# A nanobody against a DUF4325 domain

The target is a DUF4325 domain-containing protein from Planctomycetia, possibly just one domain of it.

Target sequence: MTPIRVVELIGPVCVDPEDGAVLCQQTHTALAQGACAILDFSGVRTLTSSFLNSAVSCLFANFSVDALSQRLNWTGLDSTDEKLVHLVLKNAARYYNATPDQQAAILSASNRALED

The binder is a nanobody, whose binding loops are called CDR1, CDR2 and CDR3.

Starting sequence: EVQLQESGGGLVQAGGSLRLSCAASGRTSLVNTMGWFRQAPGKEREFVAEIFKNFDVTYYADSVKGRFTISRDNAKNTVYLQMNSLKPEDTAVYYCAAKDVGAEEFGYWGQGTQVTVSS

This is the structural model for those sequences.
Amino acid sequence: MTPIRVVELIGPVCVDPEDGAVLCQQTHTALAQGACAILDFSGVRTLTSSFLNSAVSCLFANFSVDALSQRLNWTGLDSTDEKLVHLVLKNAARYYNATPDQQAAILSASNRALED
Amino acid sequence: EVQLQESGGGLVQAGGSLRLSCAASGRTSLVNTMGWFRQAPGKEREFVAEIFKNFDVTYYADSVKGRFTISRDNAKNTVYLQMNSLKPEDTAVYYCAAKDVGAEEFGYWGQGTQVTVSS
């Protein structure tokens, strides 16, 4: 299996949600074909929650947490970015397992945090 | 190649606790799951617990639920097995195991560490 090299696909600055969506589509394609996906972040200098939320959102819409835990992996992160990725994945998993009312509450809390 | 090194085994009285450690080294970039198996004399090796690298997902054998806790320190490529309320039937060689993302079976194994629980 060949890793998705994020620096080659996106570049060393991973901040835009539109770039996140490109990564999500590439990852989704691998998972939809029955393969596993490995996201290699070596060479990435900047990584934001905006990019990461976009990069994972379509995966949780299409695959269960169990499937993602078994078939999705990442490498090449320092400890700060690894914590950010884990936080984003935890929040996404919570959101997509929630009821519509709970989802609306989560989005409202997130928007207030960004305004600060 | 992935190498696994267990530590922390020993002799403990029933009701006691032990903490096992397993450090992974080598080409660990594809490793997605680490876990513990055990084998008592004359018995088949049995699953104890596993944890996934990138999600807060754990699984336990029924015989250890509520007594054993698996955890992971990704920065150190190390997994831990906290064993509480130990019973003589927990006596076994405990093996650390790992598998790559997508693998059906655990493909990497440590040499094992002996845990002996005396009554």

The site on the target includes helical residues around Ser69 and Leu89 and strand residues such as Ile38, Asn73 and Trp74. Numbering runs sequentially along each chain, without an antibody scheme. All structures and binding changes here are a computer model's predictions, not experimental observations.

Each step makes one or more mutations in the current lead, initially the starting nanobody, and is compared with it. Mutated residues always belong to the nanobody, and the residues they touch belong to the target.

## CDR2 and its neighbours

Step 1 is F52H/V57T/G102I. In CDR2, Phe52 rests against Ser69 and Gln70, and Val57 against Ser69, while Gly102 in CDR3 grazes Cys36 and Gln70. The variant comes out behind in the prediction, with no reliable placement on the target. Making two packing residues more polar may hurt, though the three effects cannot be separated.

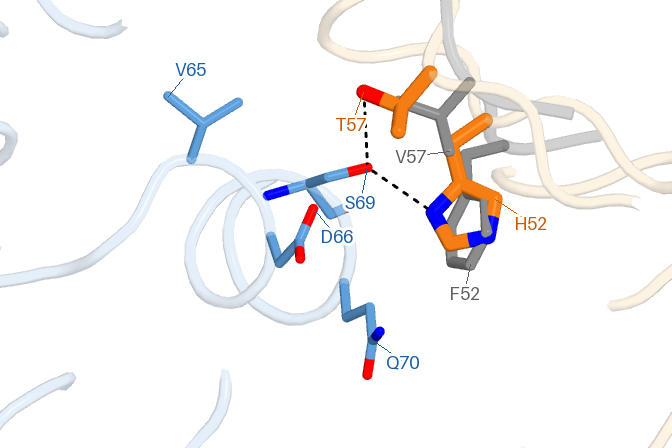
F52H and V57T, with old side chains in gray, new ones in orange and target Val65, Asp66, Ser69 and Gln70 in blue. In every panel, a dashed line is a polar contact in that particular model; the text goes by what most predictions agree on, which may be fewer bonds.

Step 2, L30M/F55G, alters CDR1's Leu30, which leans on Ile38, and CDR2's Phe55, which sits among Leu68, Ser69, Leu72 and Leu89. The prediction puts it behind, and its position is uncertain. Glycine plausibly leaves a hydrophobic patch uncovered, although methionine could contribute.

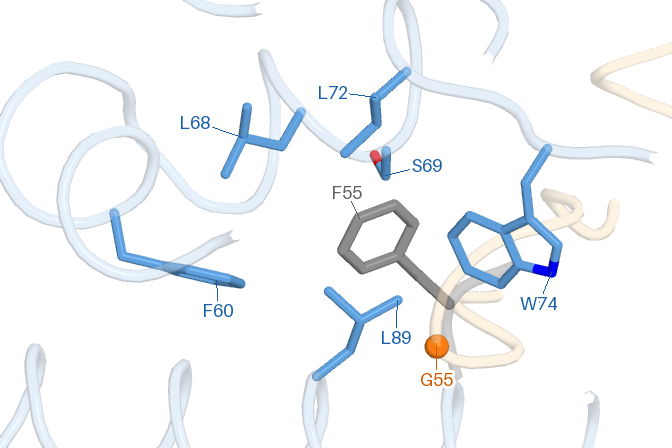
F55G, laid onto the earlier design's pose, near target Leu68, Leu72 and Leu89.

Step 3 changes only that ring among the leucines, with F55T. This too falls behind in the prediction and yields no dependable complex. Threonine is probably too short and polar to stand in for phenylalanine.

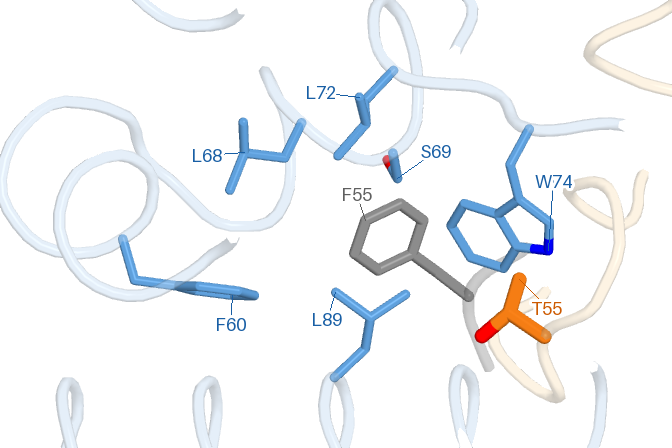
F55T, overlaid on the earlier pose, with target Leu68, Ser69, Leu72 and Leu89.

## CDR3 and the flanking contacts

Step 4 makes V101A in CDR3, where valine nestles against Cys36, Ile38, Arg71 and Asn73. The alanine version comes out behind in the prediction, without a trustworthy binding mode. Losing two methyl groups likely leaves too little to cover the nonpolar Cys36 and Ile38.

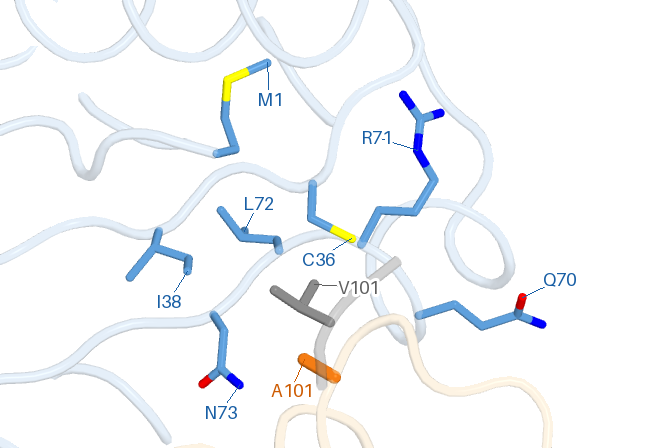
V101A beside target Cys36, Ile38, Arg71 and Asn73.

Step 5, V101E, replaces the same valine with an acid. It trails the current lead in the prediction and cannot be placed reliably. Glutamate could in principle pair with Arg71, but putting a charge against nonpolar neighbours may cost more than that repays.

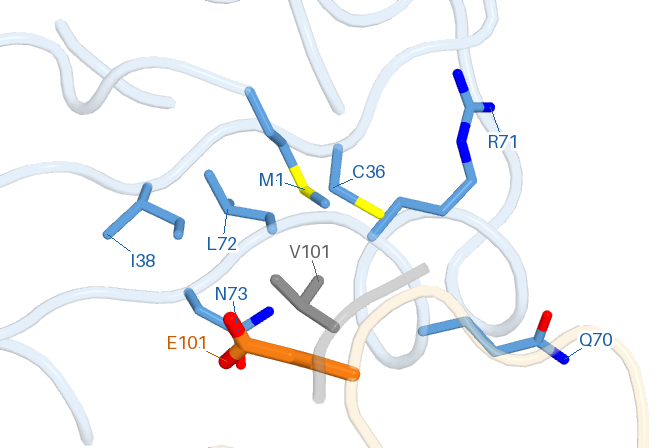
V101E with target Cys36, Ile38 and Arg71.

In step 6, Y59F/G102R removes the CDR2 hydroxyl that hydrogen-bonds to Asp66 and enlarges the glycine skimming Cys36 and Gln70. The pair lands behind in the prediction, its orientation unresolved. The missing bond, arginine's bulk or the loss of glycine's flexibility could each be responsible.

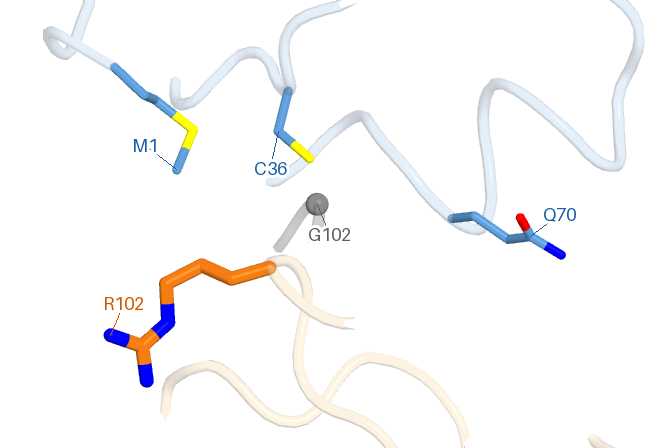
G102R near target Met1, Cys36 and Gln70.

Step 7 is L30R/N54S/G102A. Leu30 touches Ile38, CDR2's Asn54 hydrogen-bonds to Asn73 and lies against Trp74, and Gly102 makes only glancing contact. Again the prediction places the variant behind, with no convincing complex. Serine may reach less well than asparagine, but no mutation can be singled out.

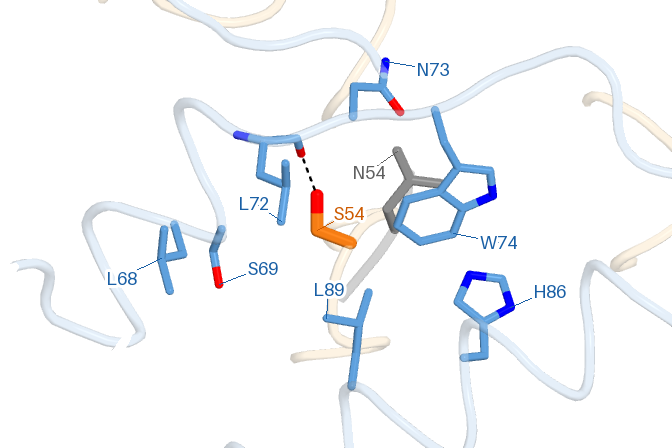
N54S facing target Asn73 and Trp74.

## Around target residues 69 to 73

Step 8 is N32I in CDR1, where asparagine hydrogen-bonds to the backbone of Ser69 and Gln70. It comes out ahead in the prediction and becomes the current lead. Ile32 packs against Asn73, and new hydrogen bonds appear nearby: the nanobody's Leu30 backbone and Lys53 bond to Asn73, and its Asn54 to the Leu72 backbone. Giving up a polar contact seems to let the loops settle better along the target strand.

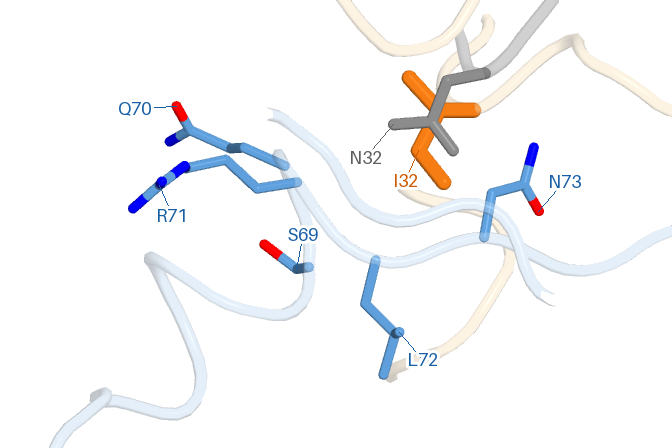
N32I alongside target Ser69, Gln70 and Asn73.

Step 9, F52L, exchanges the ring lying over Ser69 and Gln70 for a branched chain. The result is far behind in the prediction, and no stable placement emerges. Leucine is also hydrophobic, so the ring's size or flat face probably matters.

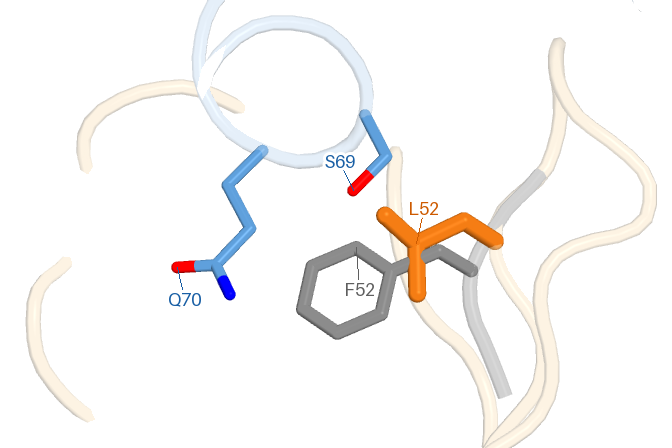
F52L next to target Ser69 and Gln70.

Step 10 combines L30N/V101I. Leu30 touches Ile38 and bonds through its backbone to Asn73, while Val101 meets Cys36, Ile38, Arg71 and Asn73. The combination moves ahead in the prediction, and both mutations carry forward. Asn30 hydrogen-bonds to Asn73, and Ile101 keeps valine's partners while adding Leu72. Some contacts lapse, those of nanobody Lys53, Asn54 and Phe55 with target Trp74, Leu89 and Ala93, respectively. A fuller nonpolar side chain at 101 fits the alanine and glutamate results, but Asn30 may share the credit.

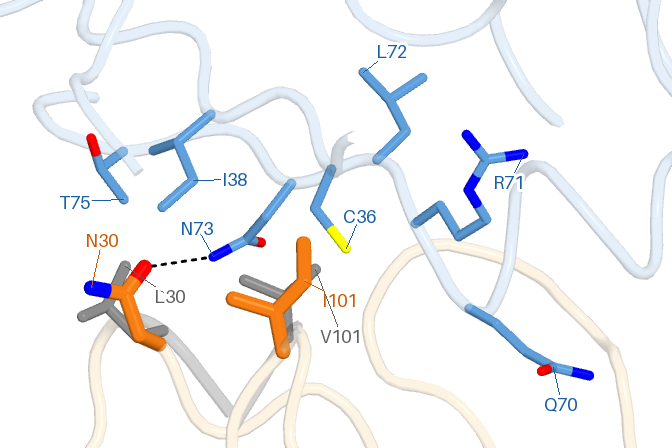
V101I and L30N with target Cys36, Ile38, Leu72 and Asn73.

## CDR2 along the helices

Step 11 introduces V57P where valine touches Ser69. In the prediction, proline comes out behind. It still meets Ser69, but nanobody Asn54 loses its packing against target Trp74, suggesting that a constrained backbone shifts the loop.

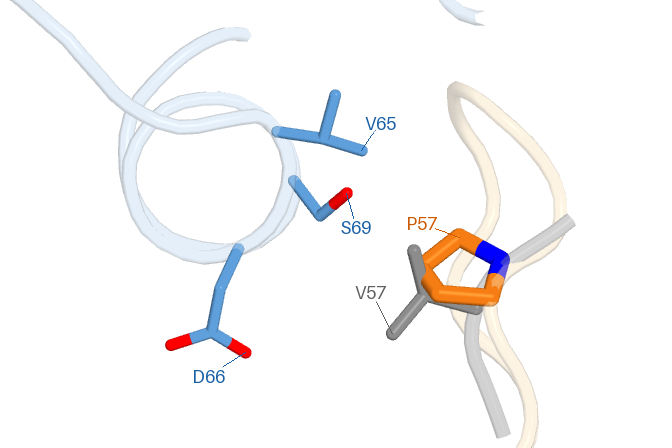
V57P near target Val65, Asp66 and Ser69.

Step 12 is F55L/V57L. Phe55 now contacts Phe60, Leu68, Ser69 and Leu89, and Val57 still rests on Ser69. The prediction leaves this variant far behind. Leu55 keeps the same partners, while Leu57 only brushes Ser69. Those modest changes hardly explain the size of the drop, though leucine may fill the patch less completely than a ring.

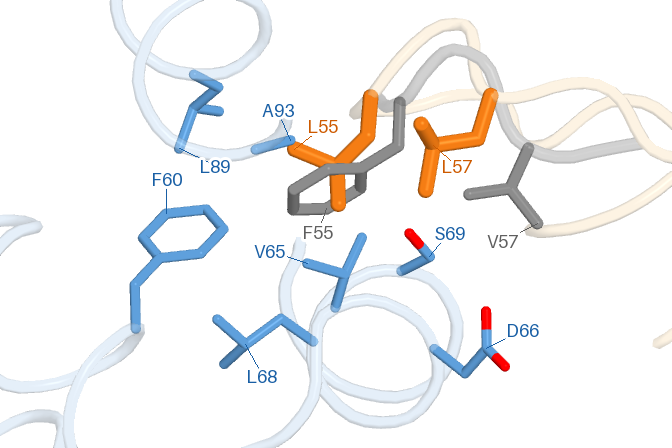
F55L and V57L against target Phe60, Leu68, Ser69 and Leu89.

Step 13, F55N/D56N/Y59D, changes the same phenylalanine, an aspartate that just reaches Lys90, and the tyrosine bonded to Asp66. It ends far behind in the prediction, with no credible binding mode. Plausible costs include a polar amide in the hydrophobic patch and repulsion between nanobody Asp59 and target Asp66.

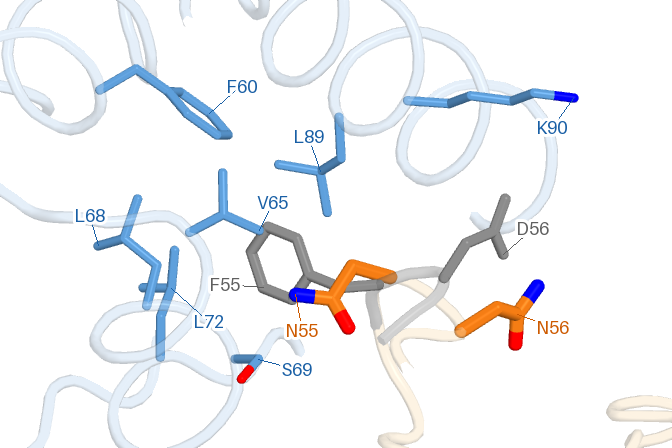
F55N and D56N, laid onto the earlier pose, near target Phe60, Leu68, Leu89 and Lys90.

## CDR1 and CDR2 across strand and helices

Step 14 makes S29L/N54W/K99R. Ser29 in CDR1 bonds through its backbone to Asn73, Asn54 bonds to Asn73 and touches Trp74, and Lys99 in CDR3 has no lasting target contact. This variant comes out far ahead in the prediction and takes over, with all three mutations, as the current lead.

Trp54 retains a hydrogen bond to Asn73 and spreads across Asn73, Trp74, Glu82, Val85, His86 and Leu89. Leu29 keeps the backbone bond, Arg99 remains unengaged, and nanobody Asn30 and Lys53 lose their bonds to Asn73. The large indole ring bridging strand and helix is the likeliest source of the gain, though this step does not isolate it.

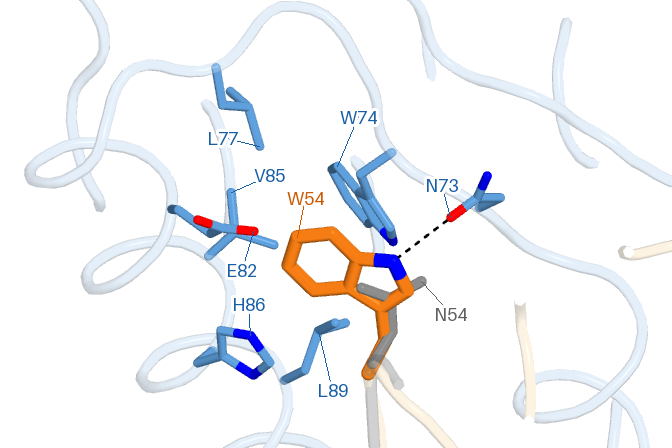
N54W among target Asn73, Trp74, Glu82, Val85, His86 and Leu89.

Step 15 is L29Q/I32M/F52I. Leu29 and Ile32 both engage Asn73, and Phe52 covers Ser69 and Gln70. The variant drops far behind in the prediction. Gln29 and Met32 preserve the Asn73 contacts, but Ile52 reaches only Ser69. Elsewhere, nanobody Lys53 gains a salt bridge to target Glu82, Trp54 reaches target Leu77, and Phe55 reaches target Ala93. Extra contacts thus need not mean stronger predicted binding, and the missing ring at 52 is a reasonable suspect.

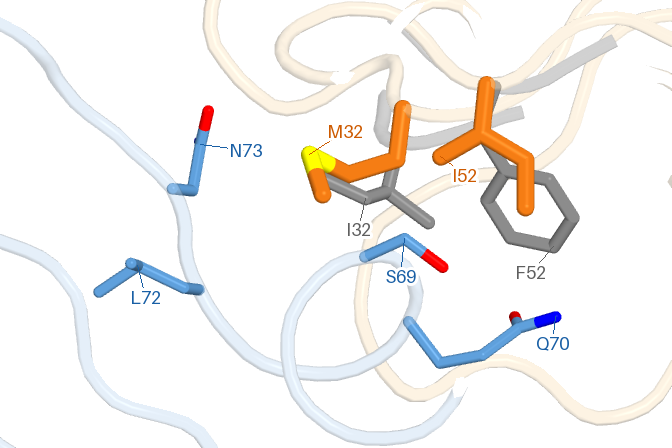
I32M and F52I beside target Ser69, Gln70 and Asn73.

Step 16 replaces only that ring over Ser69 and Gln70, with F52V. The prediction has it behind. Val52 touches Ser69 alone, and nanobody Ile101 slips off target Ile38, although nanobody Asn30 and Phe55 regain contact with target Asn73 and Leu72, respectively. Valine seems too small to span this surface, but the contacts do not explain why it costs less than leucine did in an earlier lead.

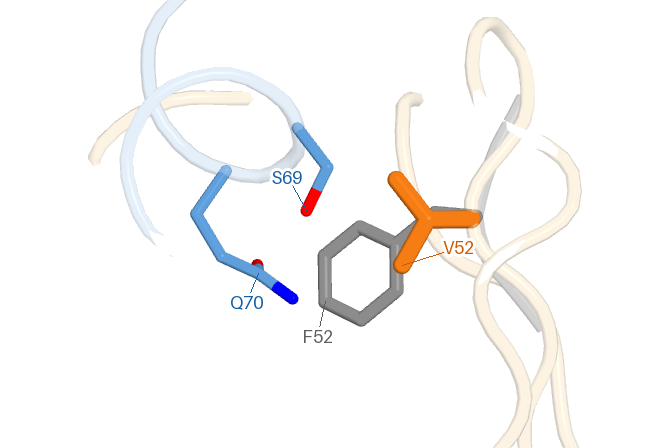
F52V facing target Ser69 and Gln70.

Step 17 pairs F55Y/D56N. Phe55 is by now surrounded by Phe60, Val65, Leu68, Ser69 and Leu89, while Asp56 grazes Lys90. The pair finishes far behind in the prediction and has no reliable placement. Either the added hydroxyl or the lost negative charge could be at fault.

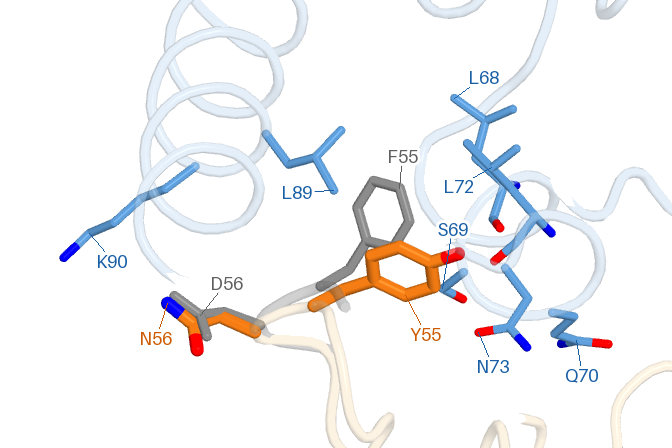
F55Y and D56N, overlaid on the earlier pose, with target Leu68, Ser69, Leu89 and Lys90.

Step 18, W54Q, replaces the tryptophan stretching from Asn73 and Trp74 to the helix bearing His86. Glutamine comes out far behind in the prediction. It keeps the hydrogen bond and the strand packing but loses Glu82, Val85, His86 and Leu89. This supports helix coverage as tryptophan's main contribution.

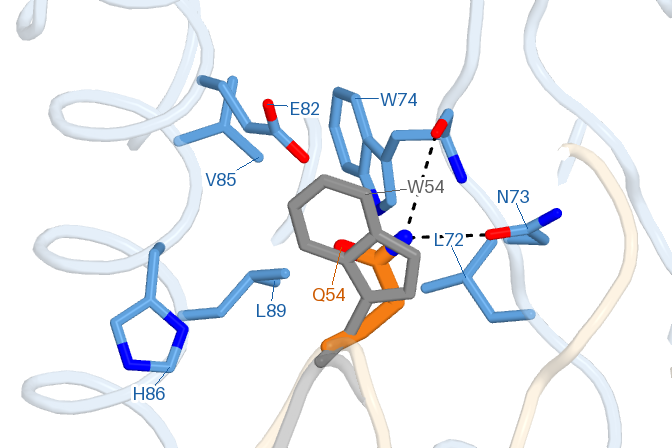
W54Q with target Asn73, Trp74, Glu82, Val85, His86 and Leu89.

Step 19 makes F55Y alone, in the patch around Phe60, Leu68 and Leu89. The prediction again puts tyrosine far behind, with its position on the target uncertain. The hydroxyl is therefore enough to cause a large predicted loss without D56N, probably because the patch offers it too little room or no hydrogen-bond partner.

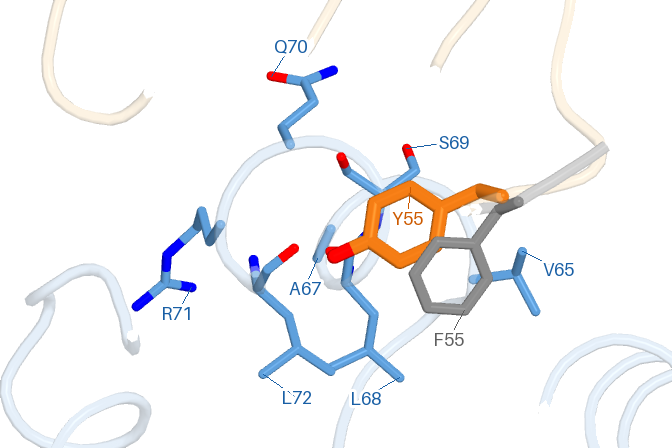
F55Y, laid onto the earlier pose, near target Val65, Leu68, Ser69 and Leu72.

## What this target wants from a binder

The best design is the one from step 14, carrying S29L/L30N/N32I/N54W/K99R/V101I. It comes out far ahead of the starting nanobody in the prediction, with a confidently modelled interface.

Final sequence: EVQLQESGGGLVQAGGSLRLSCAASGRTLNVITMGWFRQAPGKEREFVAEIFKWFDVTYYADSVKGRFTISRDNAKNTVYLQMNSLKPEDTAVYYCAARDIGAEEFGYWGQGTQVTVSS

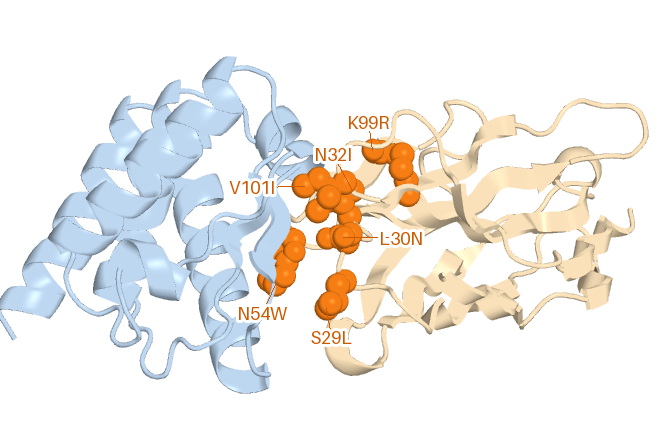
The whole final complex, with the target pale blue, the nanobody pale orange and side chains that differ from the start shown as orange spheres.

The predictions favor three aromatic residues in CDR2: Phe52 over target Ser69 and Gln70, Trp54 between the target's Asn73 strand and His86 helix, and Phe55 in the hydrophobic patch around target Phe60, Leu68 and Leu89. They also favor isoleucine at nanobody position 32, against target Asn73, and a branched nonpolar residue at 101, against target Cys36 and Ile38.

Around this core, nanobody Val57 packs against target Ser69. Hydrogen bonds run from the nanobody's Leu29 backbone, Tyr59 and framework Asn74 to the target's Asn73, Asp66 and His86, respectively. The separate value of these bonds is untested, as is that of the mutations at 29, 30 and 99.

The predictions argue against aliphatic replacements at nanobody position 52, smaller polar residues at 54, proline at 57, and alanine or glutamate at 101. At 55, they favor keeping phenylalanine and avoiding smaller or more polar side chains, even one as similar as tyrosine.